Q: The target is orotate phosphoribosyltransferase from the Terrabacteria group: METSVRLDDQAILQILKDTGAIRHGHFVLTSGRHSDTYVQCARVMESPRTTVDLAREAALRLPEDVRSSVDLVISPAVGGITFGFAMGYVLGVDFIFAERQAGVMTLRRSFEIPQEANVLVCEDVVTTGGSVKEVCDLVEDAGATVAGVVSIIDRKTDRKFDAPFFPLLGLEVASWTPEECELCAKGGKAESLGSRKLAK

The starting binder is this nanobody, numbered sequentially along its chain: QVQLQESGGGLVQAGGSLRLSCAASGSLSSFNRMGWYRQAPGKQRELVAHSYIEGLLYYADSVKGRFTISRDNAKNTVYLQMNSLKPEDTAVYYCNALQNIRLLGRVDYWGQGTQVTVSS

The predicted pose of the binder on its target:
Amino acid sequence: METSVRLDDQAILQILKDTGAIRHGHFVLTSGRHSDTYVQCARVMESPRTTVDLAREAALRLPEDVRSSVDLVISPAVGGITFGFAMGYVLGVDFIFAERQAGVMTLRRSFEIPQEANVLVCEDVVTTGGSVKEVCDLVEDAGATVAGVVSIIDRKTDRKFDAPFFPLLGLEVASWTPEECELCAKGGKAESLGSRKLAK
Amino acid sequence: QVQLQESGGGLVQAGGSLRLSCAASGSLSSFNRMGWYRQAPGKQRELVAHSYIEGLLYYADSVKGRFTISRDNAKNTVYLQMNSLKPEDTAVYYCNALQNIRLLGRVDYWGQGTQVTVSS
Repeated sequence: METSVRLDDQAILQILKDTGAIRHGHFVLTSGRHSDTYVQCARVMESPRTTVDLAREAALRLPEDVRSSVDLVISPAVGGITFGFAMGYVLGVDFIFAERQAGVMTLRRSFEIPQEANVLVCEDVVTTGGSVKEVCDLVEDAGATVAGVVSIIDRKTDRKFDAPFFPLLGLEVASWTPEECELCAKGGKAESLGSRKLAK
Repeated sequence: QVQLQESGGGLVQAGGSLRLSCAASGSLSSFNRMGWYRQAPGKQRELVAHSYIEGLLYYADSVKGRFTISRDNAKNTVYLQMNSLKPEDTAVYYCNALQNIRLLGRVDYWGQGTQVTVSS
């Protein structure tokens, strides 16, 4: 008989640090702003075992009525795909993803969202949640219901979606314009780690 | 037609144990999730435990550490081992099985229930 292993927030944070998904330093973000923290959850997802362990914990943290109601998992491509797949695996439900076609979030590959389904939307990192909002709209447009949104990290910015949100770990990350950056004022040089074109 | 048949209920003294079984018949495929719910008189039906086909186990806080869910996929059977029973565990226990059928979505099946009575 197997008992599900639990991960507290401290264990989750340590996993993120050990994998390099969270790094401290002096960084230039894709927005052009500077930060002392870099977040790249793709580093966690190099390990399918670790990804499944985080998904198992995320599933166990869902309210019972949410977890028990889920029929389907959907993620926005590309960053959310592996975590969303792991969520589908641990919950024993199907997984699909949405992707942009000419800038518009859409379903391709003959993927369908069943009418009246209860759908869990999964993302690796939520900042404003713009992509999540677009996926939530796709779910509702199909006549289905968003049961909730799950992520590994919540960046704790102004959120653009209204569905219930169940992040594993909240992370407030300071950012500055280059002119206001305290690390530049101390003589440091910001580095760019975030070639999203290369890291995907 | 899928049918779920519970067995193993009965009367037991507080501190005692019971083992419930639920056999599913009439399905050509495995169930994504099997589990147990219970309903005491005048109360809403509440979840006791789920066993997901890929191994995730969930227990309600009120039974954690005392109850153990297990399943035998070859027999399409789910079990609930109930130890250290308390009077508040008295209820009708219902077996539940869930299939996610492509195109049809979620289909839930329910047994007729088995009475568990725990005397003080």

A: Every structure and binding outcome here is predicted, not measured.

Q: How does Glu54Gly, in the binder's CDR2, fare against the target compared with the starting design?

A: It is predicted to fare better and becomes the template. Glu54 rests against target Tyr89, whereas glycine only grazes that residue and Arg56. Binder Ile57's position, at this stage a leucine, gains contact with target Thr3, so removing the side chain may let the loop settle more comfortably.

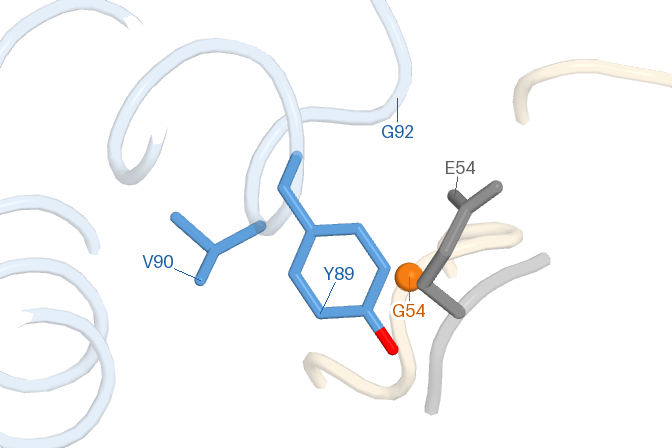
Glu54Gly near target Tyr89, Val90 and Gly92, with the old side chain gray, the new one orange and target residues blue. Each close-up shows one of several predicted models, with close polar atoms joined by dashes; the description keeps to bonds found in a majority of the models.

Q: With Tyr52Trp, also in CDR2, does the binder become less sticky?

A: Yes, much less sticky in the prediction, so the template stays. Tyr52 lies against Arg67 and Leu91, both in target helices. With tryptophan, no reliable binding arrangement emerges. The larger double ring may not fit that space.

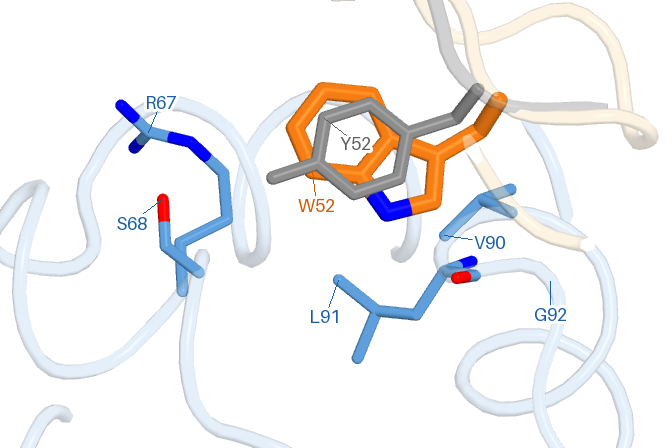
Tyr52Trp beside target Arg67, Leu91 and Gly92.

Q: Would Leu56Trp in CDR2, with Asn100Leu and Arg106Lys in CDR3, be a gain or a loss?

A: A large predicted loss, and none is kept. In the template, Leu56 touches target Arg56 and Leu60, while Asn100 makes little contact. Binder Arg106 hydrogen-bonds to the target backbone from Ser68 to Val70 and forms a salt bridge with Asp71. Lysine keeps the charge but offers fewer hydrogen-bonding groups, and tryptophan adds bulk. Without a dependable pose, the cause stays open.

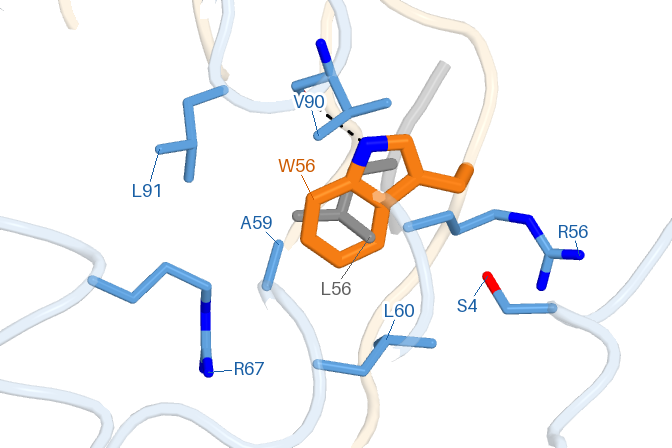
Leu56Trp among target Arg56, Leu60 and Val90.

Q: Should I worry that Asn32Phe, Tyr52Ser, Leu56Glu and Arg102Ser together might wreck binding?

A: Yes, binding is predicted to worsen sharply, and the template stands. Asn32, in CDR1, hydrogen-bonds to the backbone of target Gly92, which a phenylalanine side chain cannot do. Serine removes the ring at 52, and glutamate puts a charge beside target Leu60. Binder Arg102 only brushes target Asp94. The design cannot be placed with confidence, and several of these changes could be responsible.

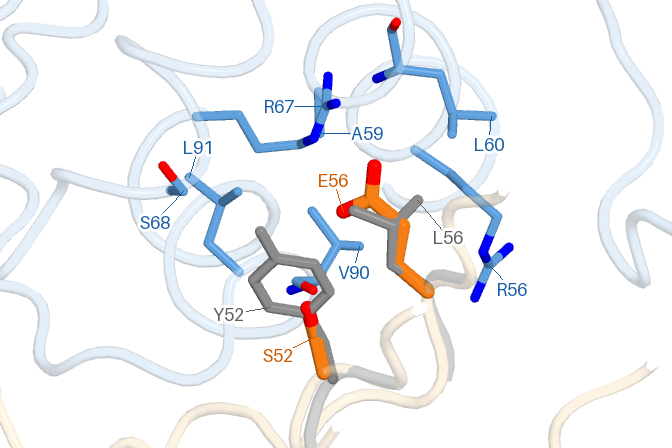
Leu56Glu and Tyr52Ser, laid onto the earlier design's pose, near target Leu60, Arg67 and Leu91.

Q: Can Arg33Asn, in CDR1, be regarded as beneficial for engaging the target?

A: No, it is predicted to be detrimental and is dropped. Arg33 hydrogen-bonds to the backbone of target Ser68. Asparagine loses that bond and only skims target Leu91 and Gly92. It can donate hydrogen bonds too, but is probably too short to reach the same partner.

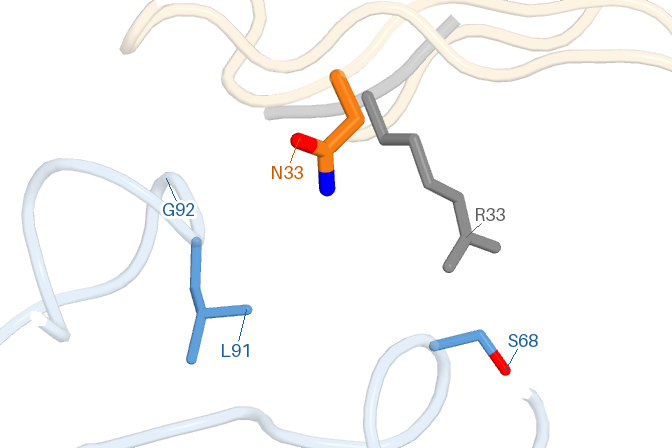
Arg33Asn near target Ser68, Leu91 and Gly92.

Q: How does Arg33Asn fare when combined with Gly54Met, Tyr59Ser and Asn100Tyr?

A: Worse than the template, by prediction, so these are set aside. The binder residues at 54, 59 and 100 have only faint contacts beforehand, and the new design has no trustworthy pose. Arg33Asn is unfavorable alone, so this says little about the other three.

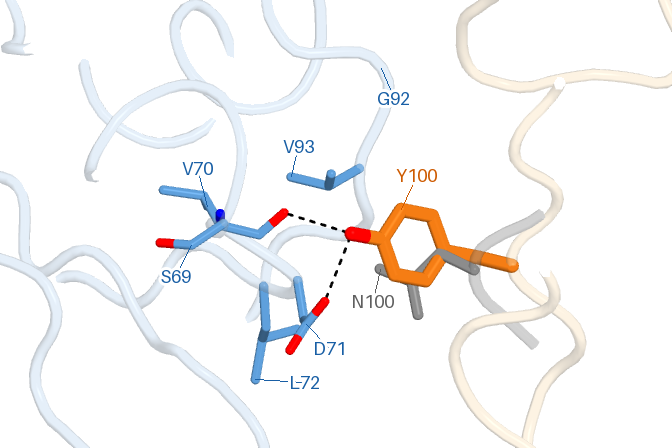
Asn100Tyr near target Val70, Asp71 and Val93.

Q: Do Arg33Asp, Tyr52Met and Arg106Gln make the binder less sticky?

A: Yes, far less sticky as modelled, and the template is unchanged. Aspartate cannot stand in for Arg33 as a donor to the target backbone, glutamine cannot form Arg106's salt bridge with target Asp71, and methionine lacks Tyr52's flat ring. No convincing complex appears, and the effects cannot be separated.

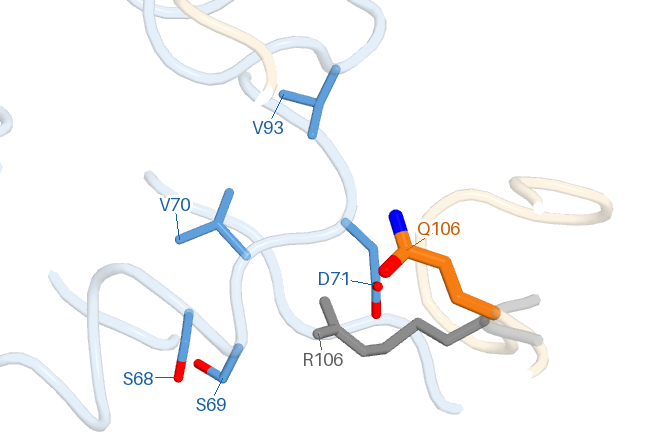
Arg106Gln, laid onto the earlier design's pose, beside target Ser68, Val70 and Asp71.

Q: Would Leu57Pro, in CDR2, be a gain or a loss?

A: A large computed loss, so leucine stays. Leu57 sits against Thr3 in the target's N-terminal segment, and in the starting design its backbone hydrogen-bonds to target Ser4. Proline has no backbone NH and restricts the chain's shape, either of which could spoil this pairing. The prediction settles on no clear pose.

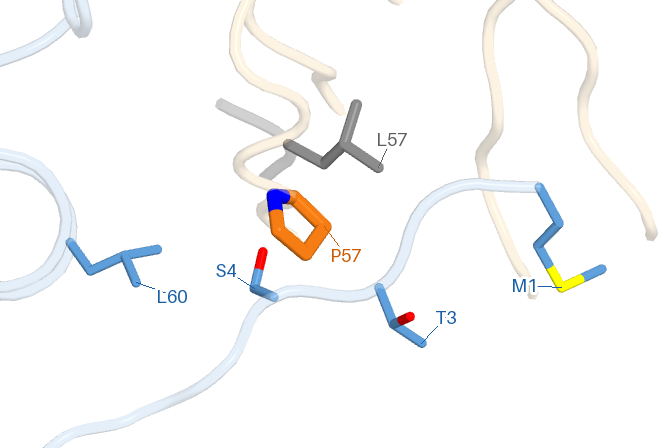
Leu57Pro near target Met1, Thr3 and Ser4.

Q: I'm worried Asn100Arg, in CDR3, might wreck binding. Should I be?

A: No, it is predicted to enhance binding, and it joins the template. Asparagine hardly reaches target Asp71 and Val93. Arginine forms a salt bridge with Asp71, hydrogen-bonds to the Val70 backbone and lies against Val93. Its long chain and positive tip appear well matched to these target loops, which offer a hydrophobic surface next to an acid.

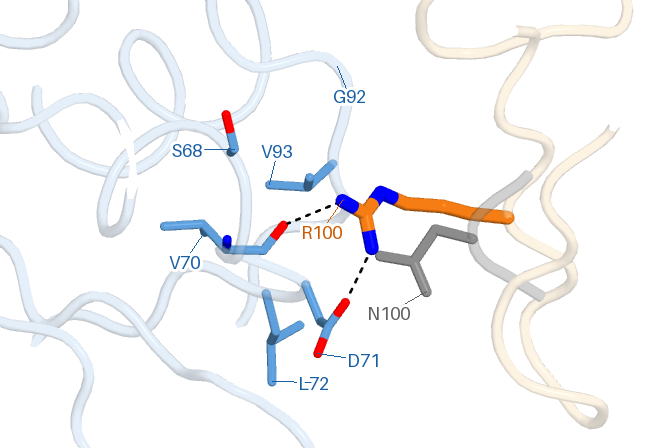
Asn100Arg with target Val70, Asp71 and Val93.

Q: Can Tyr52Phe, Leu56Phe and Arg100His together be regarded as beneficial?

A: No, they are predicted to be strongly detrimental and are discarded. Histidine is shorter than arginine and mostly uncharged, so it is unlikely to keep the salt bridge to target Asp71. Position 52 also loses its hydroxyl, and 56 grows bulkier. With no credible pose, this does not show whether phenylalanine alone would serve at 52.

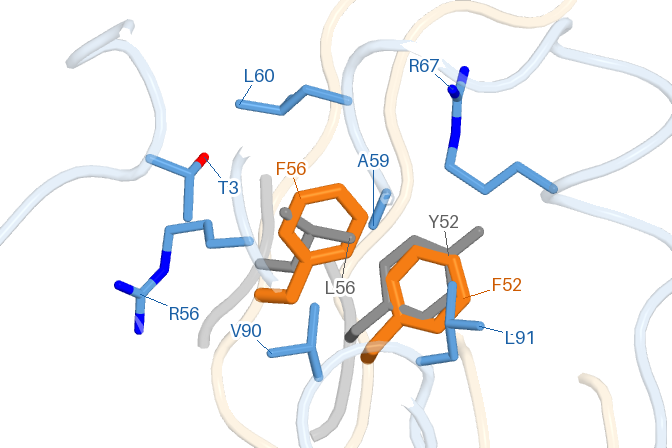
Leu56Phe and Tyr52Phe near target Leu60, Arg67 and Leu91.

Q: How do Leu56Val, Leu57Ile and Leu104Gly fare against the template?

A: They are predicted to fare better, and all three carry forward. Val56 keeps leucine's contacts with target Arg56 and Leu60 and adds Val90. Ile57, like leucine, touches target Glu2 and Thr3 and keeps the backbone bond to Ser4. In CDR3, Leu104 has no consistent contact, and glycine just brushes target Asp71 and Pro114. Binder Lys64 also no longer sits near the like-charged target Arg6. A snugger fit at 56 is plausible, but no mutation can take sole credit.

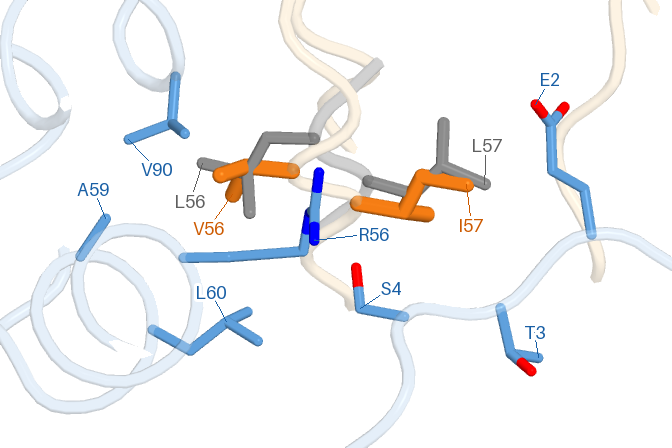
Leu56Val and Leu57Ile beside target Thr3, Ser4, Leu60 and Val90.

Q: With Phe31Leu, Met34Val, Tyr58Asp and Gln99Arg, does the binder become less sticky?

A: No, it is predicted to become stickier, and this is the new template. Tyr58, in CDR2, rests on target Glu64 and Arg67. Aspartate keeps the Arg67 contact and adds a salt bridge to it, though it sits close to the negative Glu64. The other three positions make no lasting target contact before or after. The salt bridge is the visible candidate, but they could help indirectly by shaping the loops.

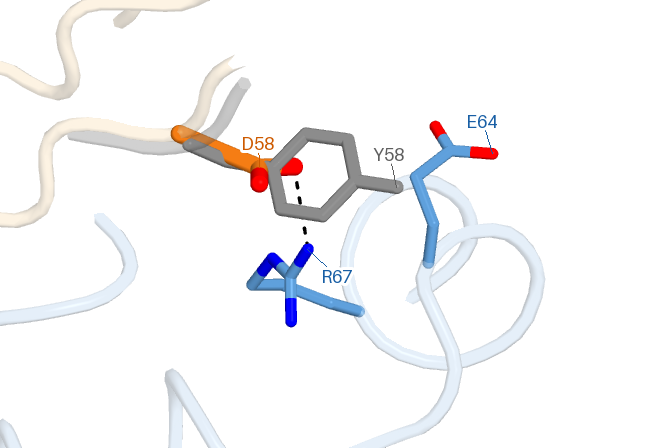
Tyr58Asp beside target Glu64 and Arg67.

Q: Would Gly55Val, in CDR2, be a gain or a loss?

A: A large predicted loss, so glycine remains. Gly55 makes a backbone hydrogen bond to target Ser4. Valine touches target Arg56 instead, and binder Ile57 loses its contact with target Thr3. A regained salt bridge between binder Arg106 and target Asp71 does not compensate. The loop may need a backbone shape that glycine adopts easily and valine resists.

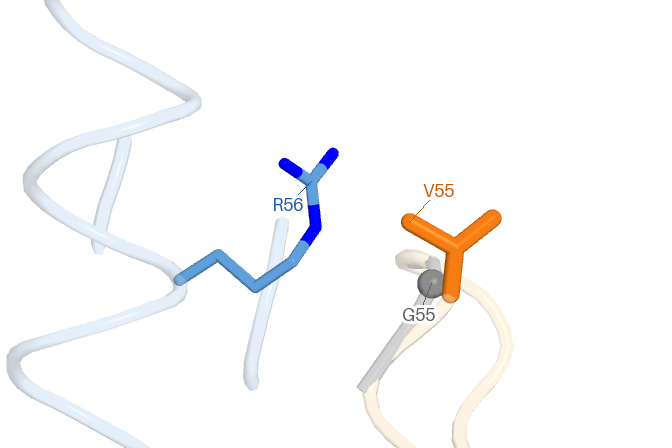
Gly55Val near target Arg56.

Q: Should I worry about His50Tyr, in CDR2?

A: Yes, binding is predicted to worsen greatly, and His50 is retained. Histidine only lightly meets target Glu64 and Ser68. Tyrosine presses against Ser68, but binder Tyr52 loses its contact with target Arg67. The larger ring seems to gain its own contact at the expense of a more useful one.

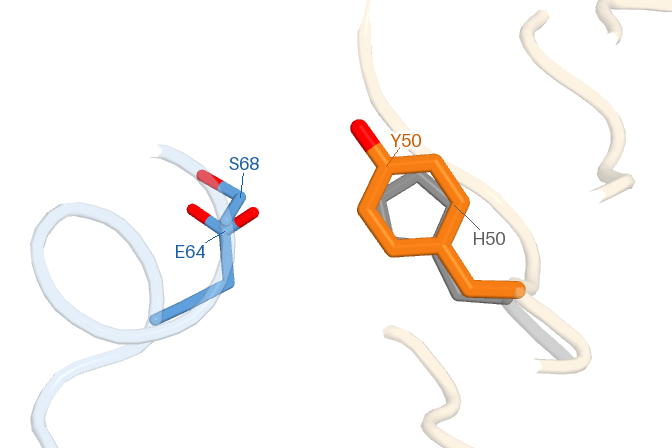
His50Tyr near target Glu64 and Ser68.

Q: Can Asn32Ser, Tyr52Asn, Tyr59Phe and Gly104Leu be regarded as beneficial?

A: No, the set is predicted to be very detrimental, and the template holds. Ser32 touches target Gly92 without asparagine's hydrogen bond. Asn52 trades the ring's contacts for a bond to the target Val90 backbone, and Phe59 loses tyrosine's bond to the target Glu2 backbone. Binder Arg33, Leu47 and Val56 lose their holds on target Ser68, Glu64 and Leu60, respectively.

CDR3 does gain: Leu104 meets target Asp71, Pro114 and Ala117, and Arg102 pairs with target Glu112. Those additions apparently cannot offset the looser grip on the helices.

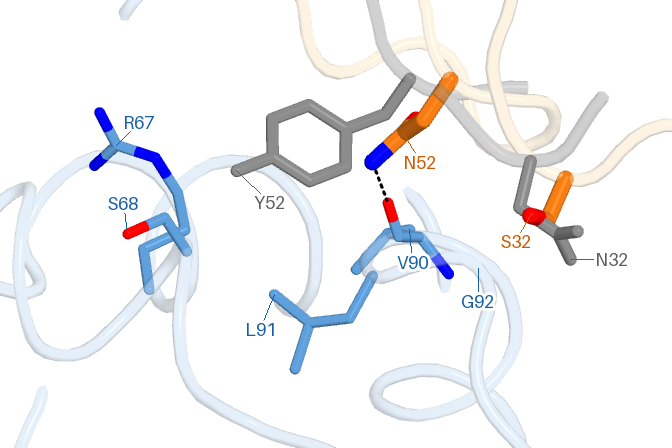
Tyr52Asn and Asn32Ser near target Arg67, Val90, Leu91 and Gly92.

Q: How do Tyr52Ile, Gly55Tyr, Arg100Trp and Arg106His fare together?

A: Far worse in the prediction, so none is adopted. They replace the ring against target Arg67 and Leu91, the glycine bonded to target Ser4, and the arginine paired with target Asp71. Binder Arg106 has only marginal contact in this template. No pose is reliable enough to single out a cause.

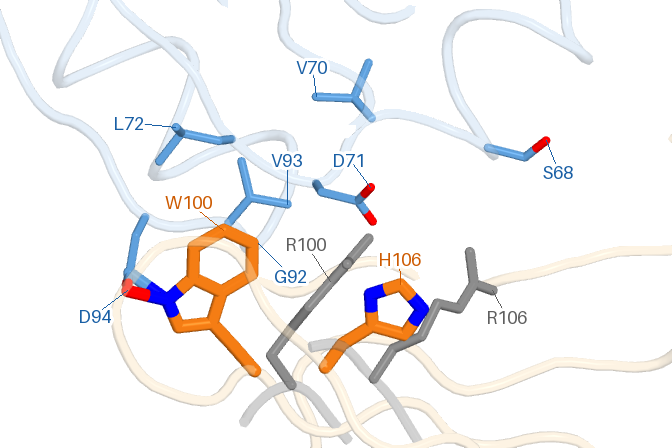
Arg100Trp and Arg106His near target Ser68, Asp71 and Val93.

Q: On the present template, does Tyr52Trp make the binder less sticky?

A: Yes, again much less sticky by prediction, and tyrosine stays. Tyr52 still rests on target Arg67 and Leu91, and tryptophan again yields no dependable pose. The intervening mutations do not seem to have made room for it.

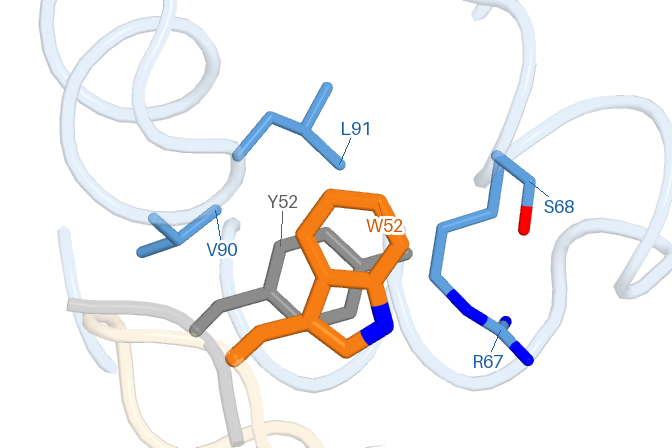
Tyr52Trp beside target Arg67, Val90 and Leu91.

Q: Which design is best overall?

A: The template carrying Phe31Leu, Met34Val, Glu54Gly, Leu56Val, Leu57Ile, Tyr58Asp, Gln99Arg, Asn100Arg and Leu104Gly. It is predicted to bind far better than the start, with moderate confidence in the interface.

Its sequence is: QVQLQESGGGLVQAGGSLRLSCAASGSLSSLNRVGWYRQAPGKQRELVAHSYIGGVIDYADSVKGRFTISRDNAKNTVYLQMNSLKPEDTAVYYCNALRRIRLGGRVDYWGQGTQVTVSS

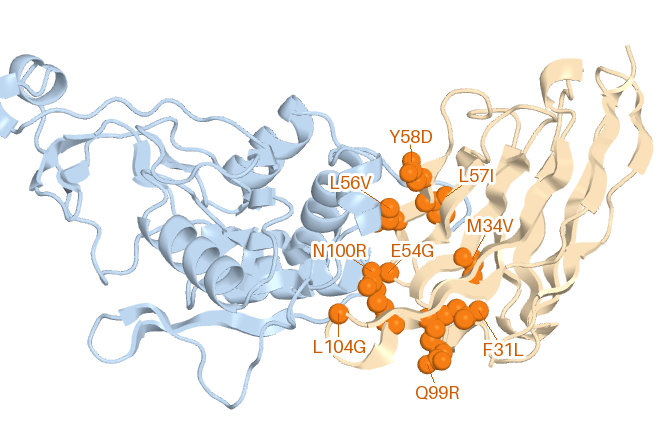
The final complex, with the target pale blue, the binder pale orange and side chains that differ from the start as orange spheres.

Q: What does this target want from a binder?

A: The predictions favor a closely fitted CDR2: tyrosine at 52 against target Arg67 and Leu91, and a compact hydrophobic residue at 56 against target Leu60 and Val90. They favor glycine at 54 and 55, with leucine or isoleucine at 57, so that the backbone at 55 and 57 can bond to target Ser4.

Around that core, they favor long donors for the target backbone: Arg33 for Ser68, and Arg100 for Val70, with its salt bridge to Asp71. The best design also has Asp58 paired with target Arg67, and Asn32 and Tyr59 bonded to the backbone of target Gly92 and Glu2, though none of these is tested alone.

The predictions argue against larger rings at 50 and 52, valine at 55, proline at 57 and shortening Arg33. Every design that replaces Tyr52 fares far worse, although only tryptophan is tried by itself. New contacts are not favored when they come at the cost of this core.